# Mutational analysis of a minibinder against a DUF5615 domain-containing protein

The target is the DUF5615 domain-containing protein of *Uabimicrobium amorphum*.

Target sequence: MIQYYFDIHVFGPVYDSLTKLGIDVLRGQDDGKDETADQNLLRRATELKRVLVTADKDFFEIASDFQNRGEYFCGIVYYRPIDITIRNMIEDLQLIAQLSEPEELCNLITFLPIRH

Starting binder sequence: MEEEILAEIREKYRDILAELKAAFQAAVKNGLSSDEIIEALEDYQRKMYEFLRAFEEFLKESNGDYFEDLFQ

All structures here are computer-generated, and all effects on binding are predicted from them rather than measured.

## 1. Q25M+L41I

With Q25M+L41I, the binder is predicted to bind more avidly than its parent, the starting design. In helix 1, Met25 packs against target Gln67, which glutamine only grazed. In helix 2, Ile41 keeps leucine's contact with target Phe111, and binder Glu42 joins it. Improved nonpolar packing is plausible, though neither mutation can be credited alone. This mutant becomes the parent.

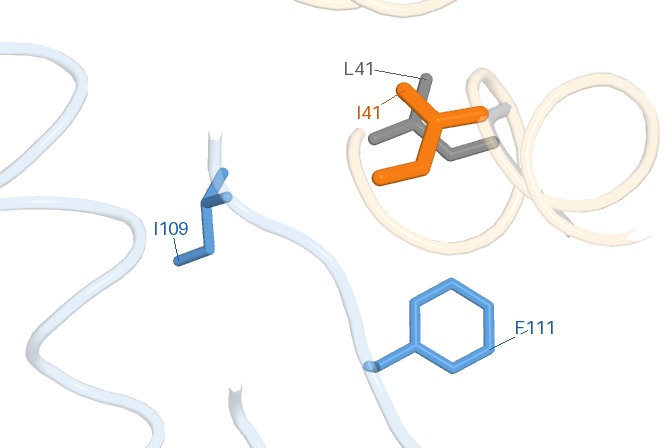
L41I beside target Ile109 and Phe111, with the old side chain gray, the new one orange and target residues blue. Dashes in these pictures mark polar contacts in a single prediction; the description keeps to bonds found in a majority of the models.

## 2. R10Q+Q45D

For R10Q+Q45D, predicted binding suffers greatly. In helix 1, Gln10 rests on target Leu99 but lacks arginine's hydrogen bond to that residue's backbone and its salt bridge to target Glu104. In helix 2, Asp45 trades a hydrogen bond to the backbone of target Phe111 for one to His116. Either the lost bonds or a carboxylate among nonpolar groups could be responsible.

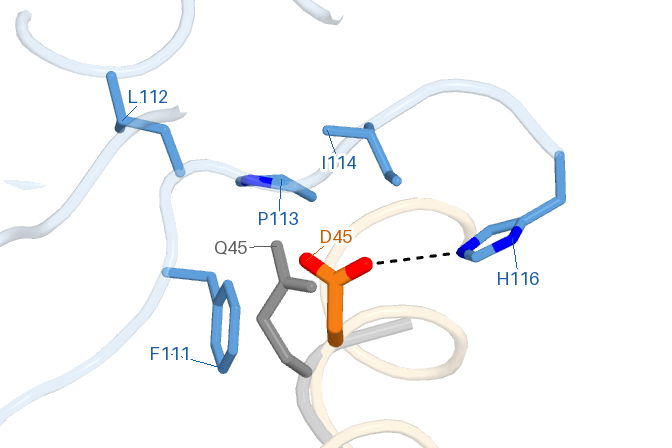
Q45D near target Phe111, Pro113 and His116, with the parent overlaid on the new pose.

## 3. L52M+E56K

In models of the complex, L52M+E56K binds less favorably than the parent. In helix 2, Met52 keeps target Leu95 but exchanges Leu99 for Asp92 and Ile96, while Lys56 gains salt bridges to target Glu91 and Asp92. The new ion pairs may not repay the cost of shedding water and rearranging the packing.

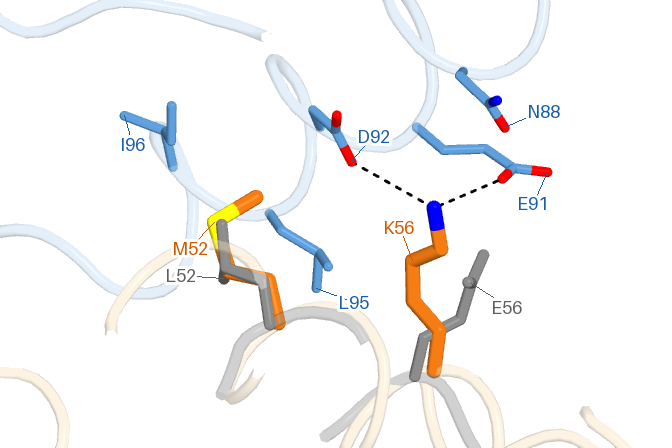
L52M+E56K near target Glu91, Asp92 and Leu95, with the parent overlaid on the new pose.

## 4. L20N+L70Q

Our model estimates that L20N+L70Q sharply diminishes binding, and it finds no reliable pose. The parent's Leu20, in helix 1, lies against target Leu108, whereas its Leu70, in helix 3, has no consistent target partner. Polar replacements could spoil that hydrophobic contact or destabilize the binder's own fold.

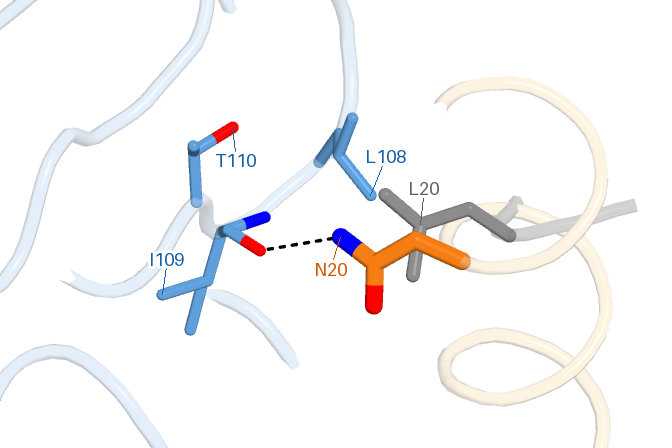
L20N with target Leu108, Ile109 and Thr110.

## 5. L20M+E56K

Relative to the parent, L20M+E56K lowers predicted affinity. Binder Met20 retains target Leu108 and adds Thr110, and binder Lys56 again pairs with target Glu91 and Asp92. These gains do not explain the decline. Suspicion falls on E56K, shared with mutant 3, although it is not tested alone.

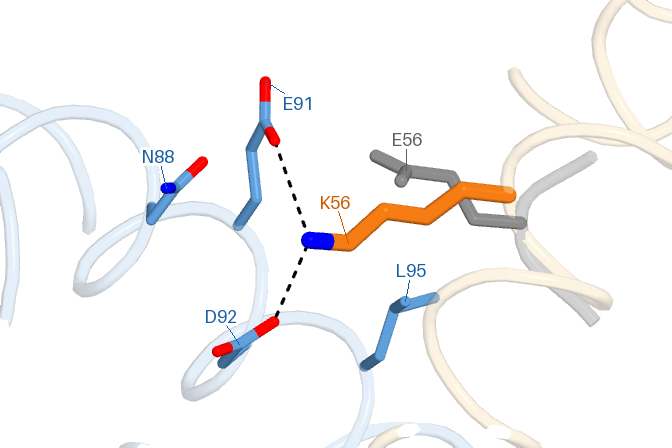
E56K near target Glu91, Asp92 and Leu95, with the parent overlaid on the new pose.

## 6. E42L+F71Y

With E42L+F71Y, the binder is expected to bind less avidly. Leu42 in helix 2 touches target Phe111 as glutamate did, and neither aromatic residue at binder position 71 engages the target steadily. The cost may be indirect, since binder Met25 loses target Gln67 and binder Leu52 loses target Leu99.

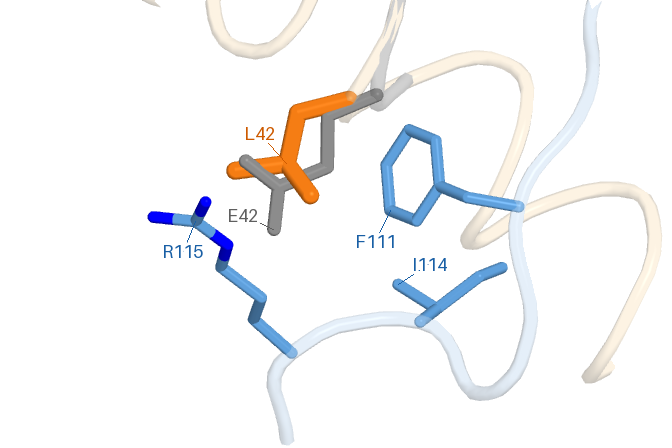
E42L beside target Phe111, Ile114 and Arg115.

## 7. S34W+I41Y

In the case of S34W+I41Y, computed binding suffers severely. In helix 2, Trp34 keeps serine's target partners, Lys57 and Phe60, but Tyr41 leaves target Phe111 to pack against Ile109 and hydrogen-bond to its backbone. The binder shifts, and its Asp35 loses a salt bridge to target Lys57, suggesting that the two rings together are too bulky.

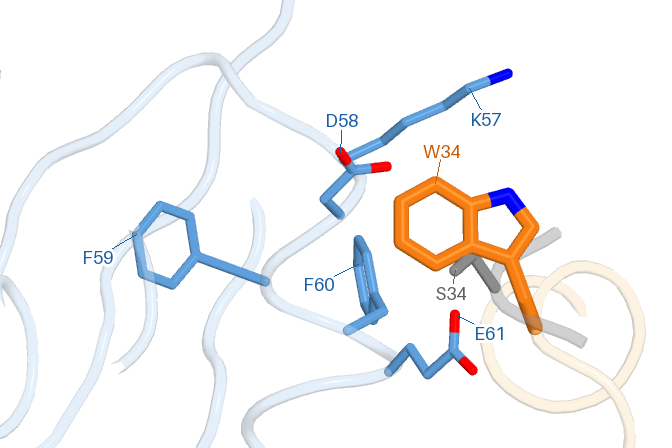
S34W beside target Lys57, Phe60 and Glu61.

## 8. F24W+I37A

When modelled with the target, F24W+I37A binds far less favorably than the parent and cannot be placed with confidence. Phe24 in helix 1 had nestled against target Ala63 and Ile109, and Ile37 in helix 2 against target Phe60. Tryptophan may overfill the first site, while alanine may leave a gap at the second.

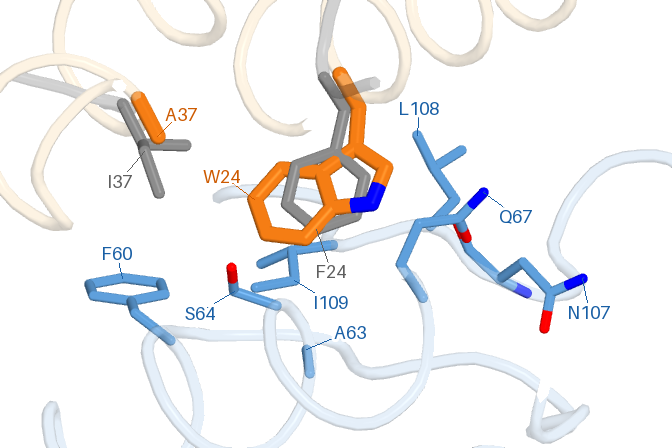
F24W+I37A with target Phe60, Ala63 and Ile109.

## 9. I38M+Y66T

Our model estimates that I38M+Y66T boosts binding. In helix 2, the flexible Met38 stays on target Phe60 and reaches Lys57 instead of Phe111. Binder position 66, in a loop, has no stable target contact before or after. Elsewhere, binder Ile9, Arg10 and Tyr13 gain packing against target Leu99, so the benefit may be distributed across the interface. Both mutations pass into the new parent.

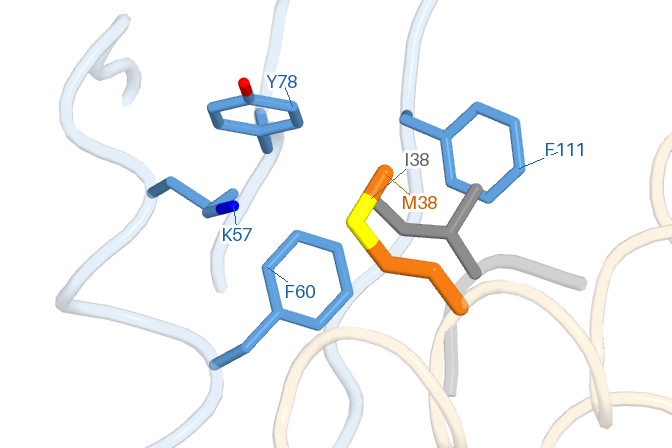
I38M among target Lys57, Phe60, Tyr78 and Phe111.

## 10. L20M+F67P

Against the new parent, L20M+F67P keeps predicted affinity near baseline. Binder Met20 holds target Leu108 but releases Thr110, and Pro67 in helix 3 gives up phenylalanine's contacts with target Leu95 and Arg115. New packing, including binder Met38 against target Phe111, may compensate. Neither mutation is kept.

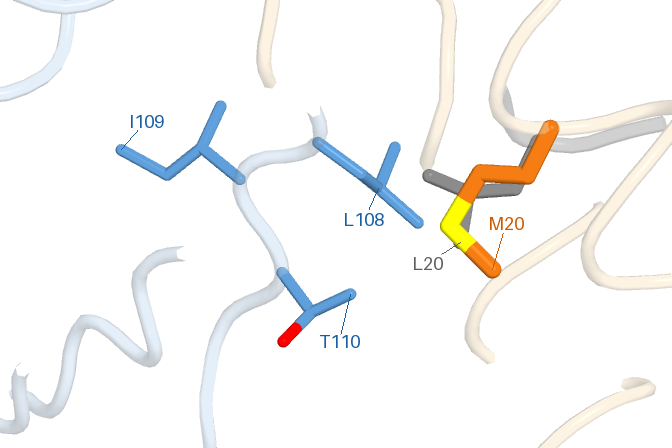
L20M beside target Leu108, Ile109 and Thr110.

## 11. L52H+F67Q

With L52H+F67Q, the binder is predicted to bind much less avidly. Its His52 retains leucine's target neighbors, Leu95, Ile114 and Arg115, while its Gln67 leaves target Leu95 and Arg115 and merely brushes Glu91. Since mutant 10 tolerates losing Phe67, polar histidine in a hydrophobic site is the likelier cause, though binder Glu68 and Phe71 also lose contacts.

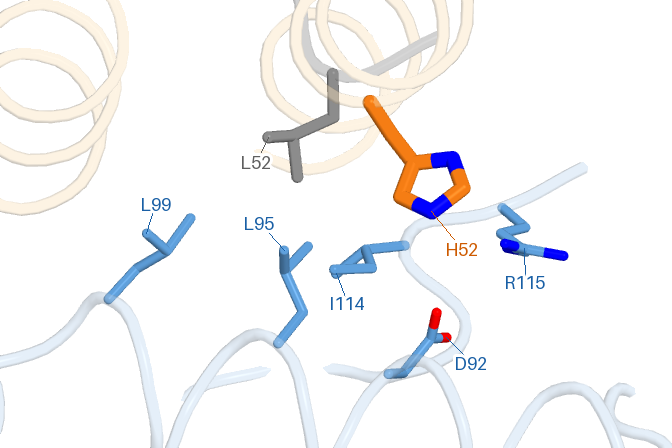
L52H among target Leu95, Ile114 and Arg115.

## 12. D35E+Q45V

For D35E+Q45V, predicted binding is essentially unaffected, and the parent stays. In helix 2, Glu35 drops the salt bridge to target Lys57, and Val45 touches target Phe111 without glutamine's hydrogen bond to its backbone. Neither polar interaction appears essential, so the decline in mutant 2 more probably reflects aspartate's charge or the loss of binder Arg10.

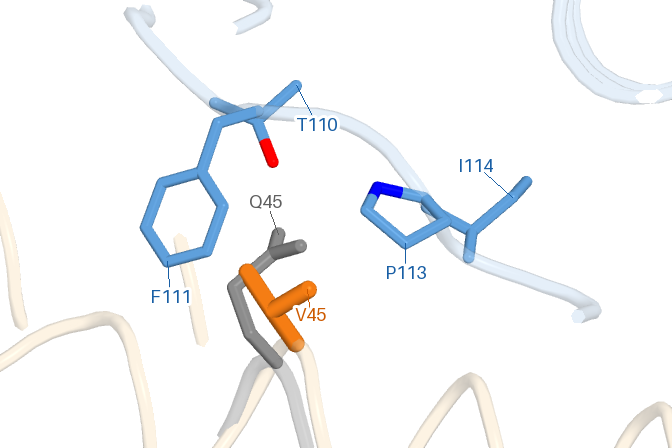
Q45V beside target Thr110, Phe111 and Pro113.

## 13. F24I+E68Y

In the calculations, F24I+E68Y binds far less favorably than the parent, with no dependable pose. Binder Phe24 had spanned target Ala63, Gln67, Leu108 and Ile109, a site that the shorter, branched isoleucine may fill poorly. In helix 3, Tyr68 removes a salt bridge to target Arg115, along with a likely repulsion from target Glu91. Either mutation could contribute.

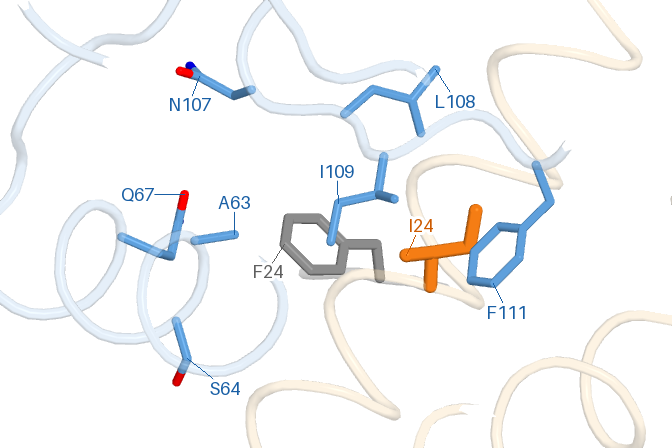
F24I among target Ala63, Gln67, Leu108 and Ile109.

## 14. Y13M+Y49R

By our model's estimate, Y13M+Y49R strengthens binding. In helix 1, Met13 gives up tyrosine's hydrogen bond to target Ser100 and lies against Leu95 and Leu99, a good nonpolar match. In helix 2, Arg49 releases target His116, keeps Ile114 and Arg115, and hydrogen-bonds to the backbone of Pro113. Binder Met38 also gains target Tyr78 and Phe111, while binder Arg10 loses its salt bridge and moves its hydrogen bond to the backbone of target Gln98. These contributions cannot be separated, and the mutant becomes the parent.

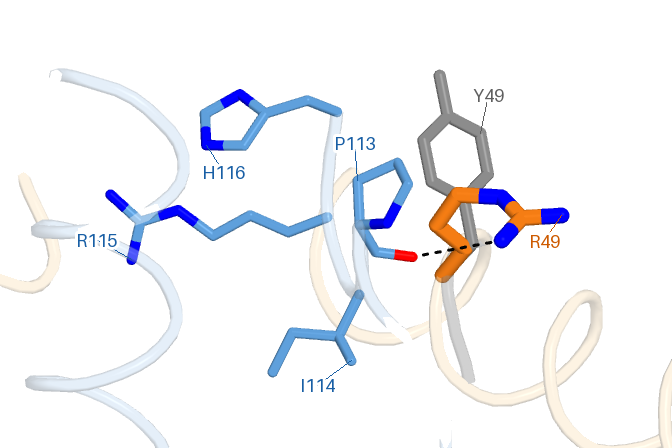
Y49R beside target Pro113, Ile114, Arg115 and His116.

## 15. M25Q+F71Y

With the parent as baseline, M25Q+F71Y leaves computed affinity about level and is not adopted. Either residue at binder position 25 only skims target Gln67, so methionine seems to add little here. In helix 3, Tyr71 preserves phenylalanine's packing against target Gln94, Leu95, Gln98 and Leu99, apparently with room for the hydroxyl.

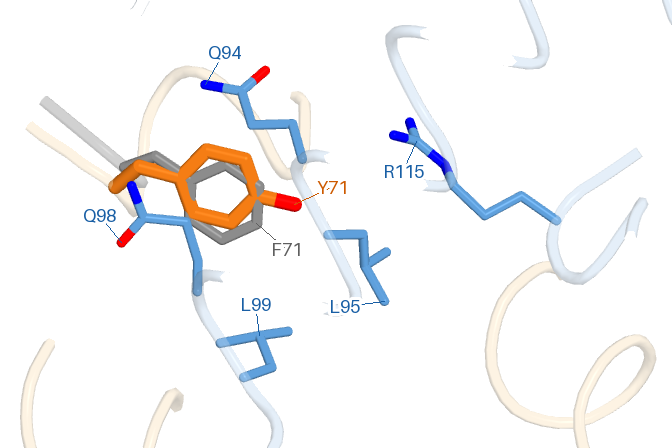
F71Y against target Gln94, Leu95, Gln98 and Leu99.

## 16. L20K+M48H

With L20K+M48H, the binder is expected to bind far less avidly, and no convincing pose emerges. Its Leu20 had covered target Leu108 and Thr110, whereas Met48 in helix 2 hardly reached target Ile114. Burying a charge is a plausible penalty: binder position 20 accepts methionine in mutant 10, but the mutants carrying asparagine or lysine lose their pose.

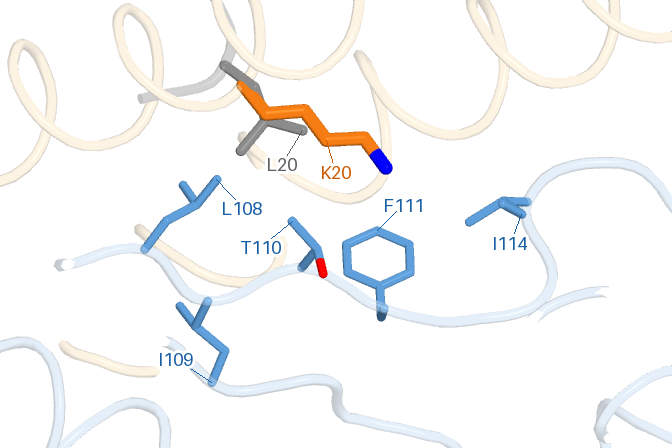
L20K near target Leu108 and Thr110, with the mutant overlaid on the parent's pose.

## 17. M38R+E56R

As for M38R+E56R, predicted binding suffers heavily. Binder Arg38 keeps target Phe60 but loses Tyr78 and Phe111 and approaches Arg80. Binder Arg56 replaces a salt bridge to target Arg115 with a pairing of like charges. Repulsion at both helix 2 sites, compounded by lost packing, is the probable explanation.

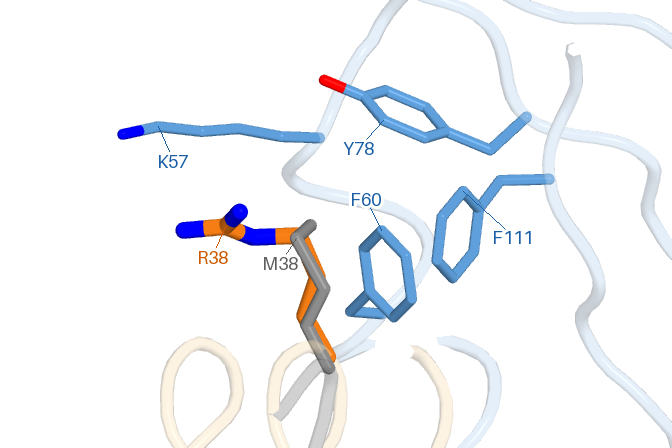
M38R among target Lys57, Phe60, Tyr78 and Phe111.

## 18. F24M+D35S

In the modelled complex, F24M+D35S binds less favorably than the parent. Binder Met24 preserves contact with target Ala63, Gln67, Leu108 and Ile109, while binder Ser35 forfeits the salt bridge to target Lys57. That bridge appears dispensable in mutant 12, which suggests that a flexible chain substitutes imperfectly for the flat ring.

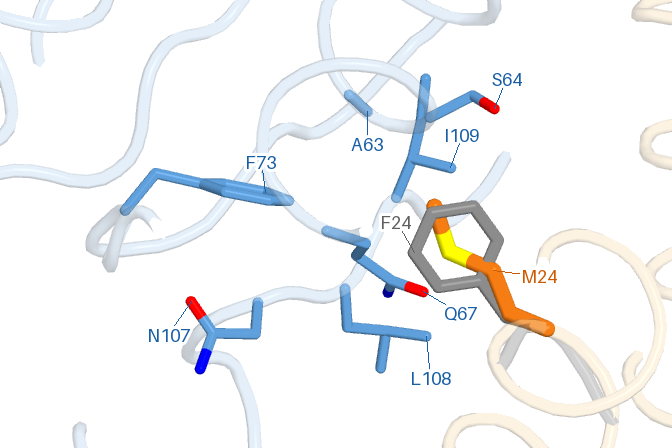
F24M among target Ala63, Gln67, Leu108 and Ile109.

## 19. F24A+M38I

Our model estimates that F24A+M38I greatly weakens binding, leaving the pose uncertain. Alanine removes the binder's ring from between target Ala63 and Ile109, and isoleucine replaces the methionine lying on target Phe60, Tyr78 and Phe111. Earlier parents dock with Ile38, so the missing ring is probably the larger loss.

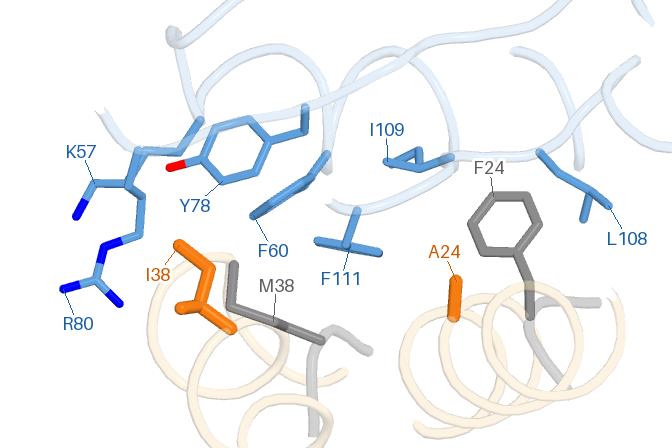
F24A+M38I with target Phe60, Tyr78, Ile109 and Phe111.

## The resulting design and the target's preferences

The best design is mutant 14, which carries Y13M+Q25M+I38M+L41I+Y49R+Y66T. It has a confidently modelled interface and is predicted to bind far better than the starting binder.

Final sequence: MEEEILAEIREKMRDILAELKAAFMAAVKNGLSSDEIMEAIEDYQRKMREFLRAFEEFLKESNGDTFEDLFQ

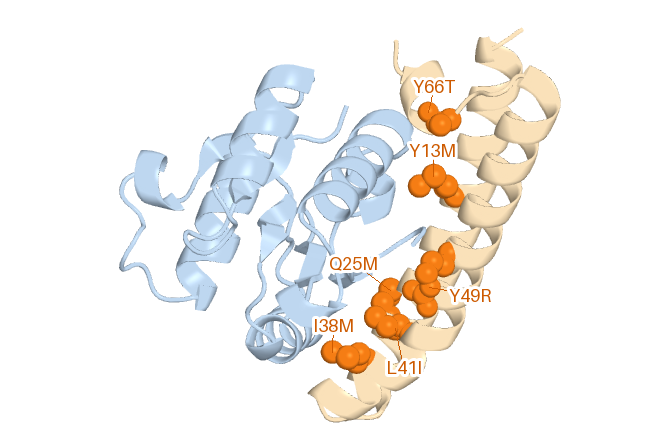
The final complex, with the target pale blue, the binder pale orange and side chains that differ from the start as orange spheres.

Because mutations come in pairs, preferences at single positions remain inferences. The predictions favor a broad hydrophobic face. In binder helix 1, this means phenylalanine at 24 against target Ala63, Gln67, Leu108 and Ile109, and a leucine-like residue at 20 over target Leu108. In helix 2, they favor medium-sized nonpolar side chains, with Met38 and Ile41 facing the target's aromatic patch around Phe111. Binder Met13, Leu52 and either phenylalanine or tyrosine at 71 cover the patch around target Leu95.

Around this face, the favored design reaches the target backbone with the long polar side chains of Arg10, Lys21 and Arg49, and pairs its Glu56 and Glu68 with target Arg115. Binder positions 25 and 35 appear more forgiving, and 45 accepts valine as well as glutamine. The predictions argue against replacing binder Phe24, placing polar residues at 20 or 52, introducing positive charge at 38 or 56, and crowding 34 and 41 together with large rings.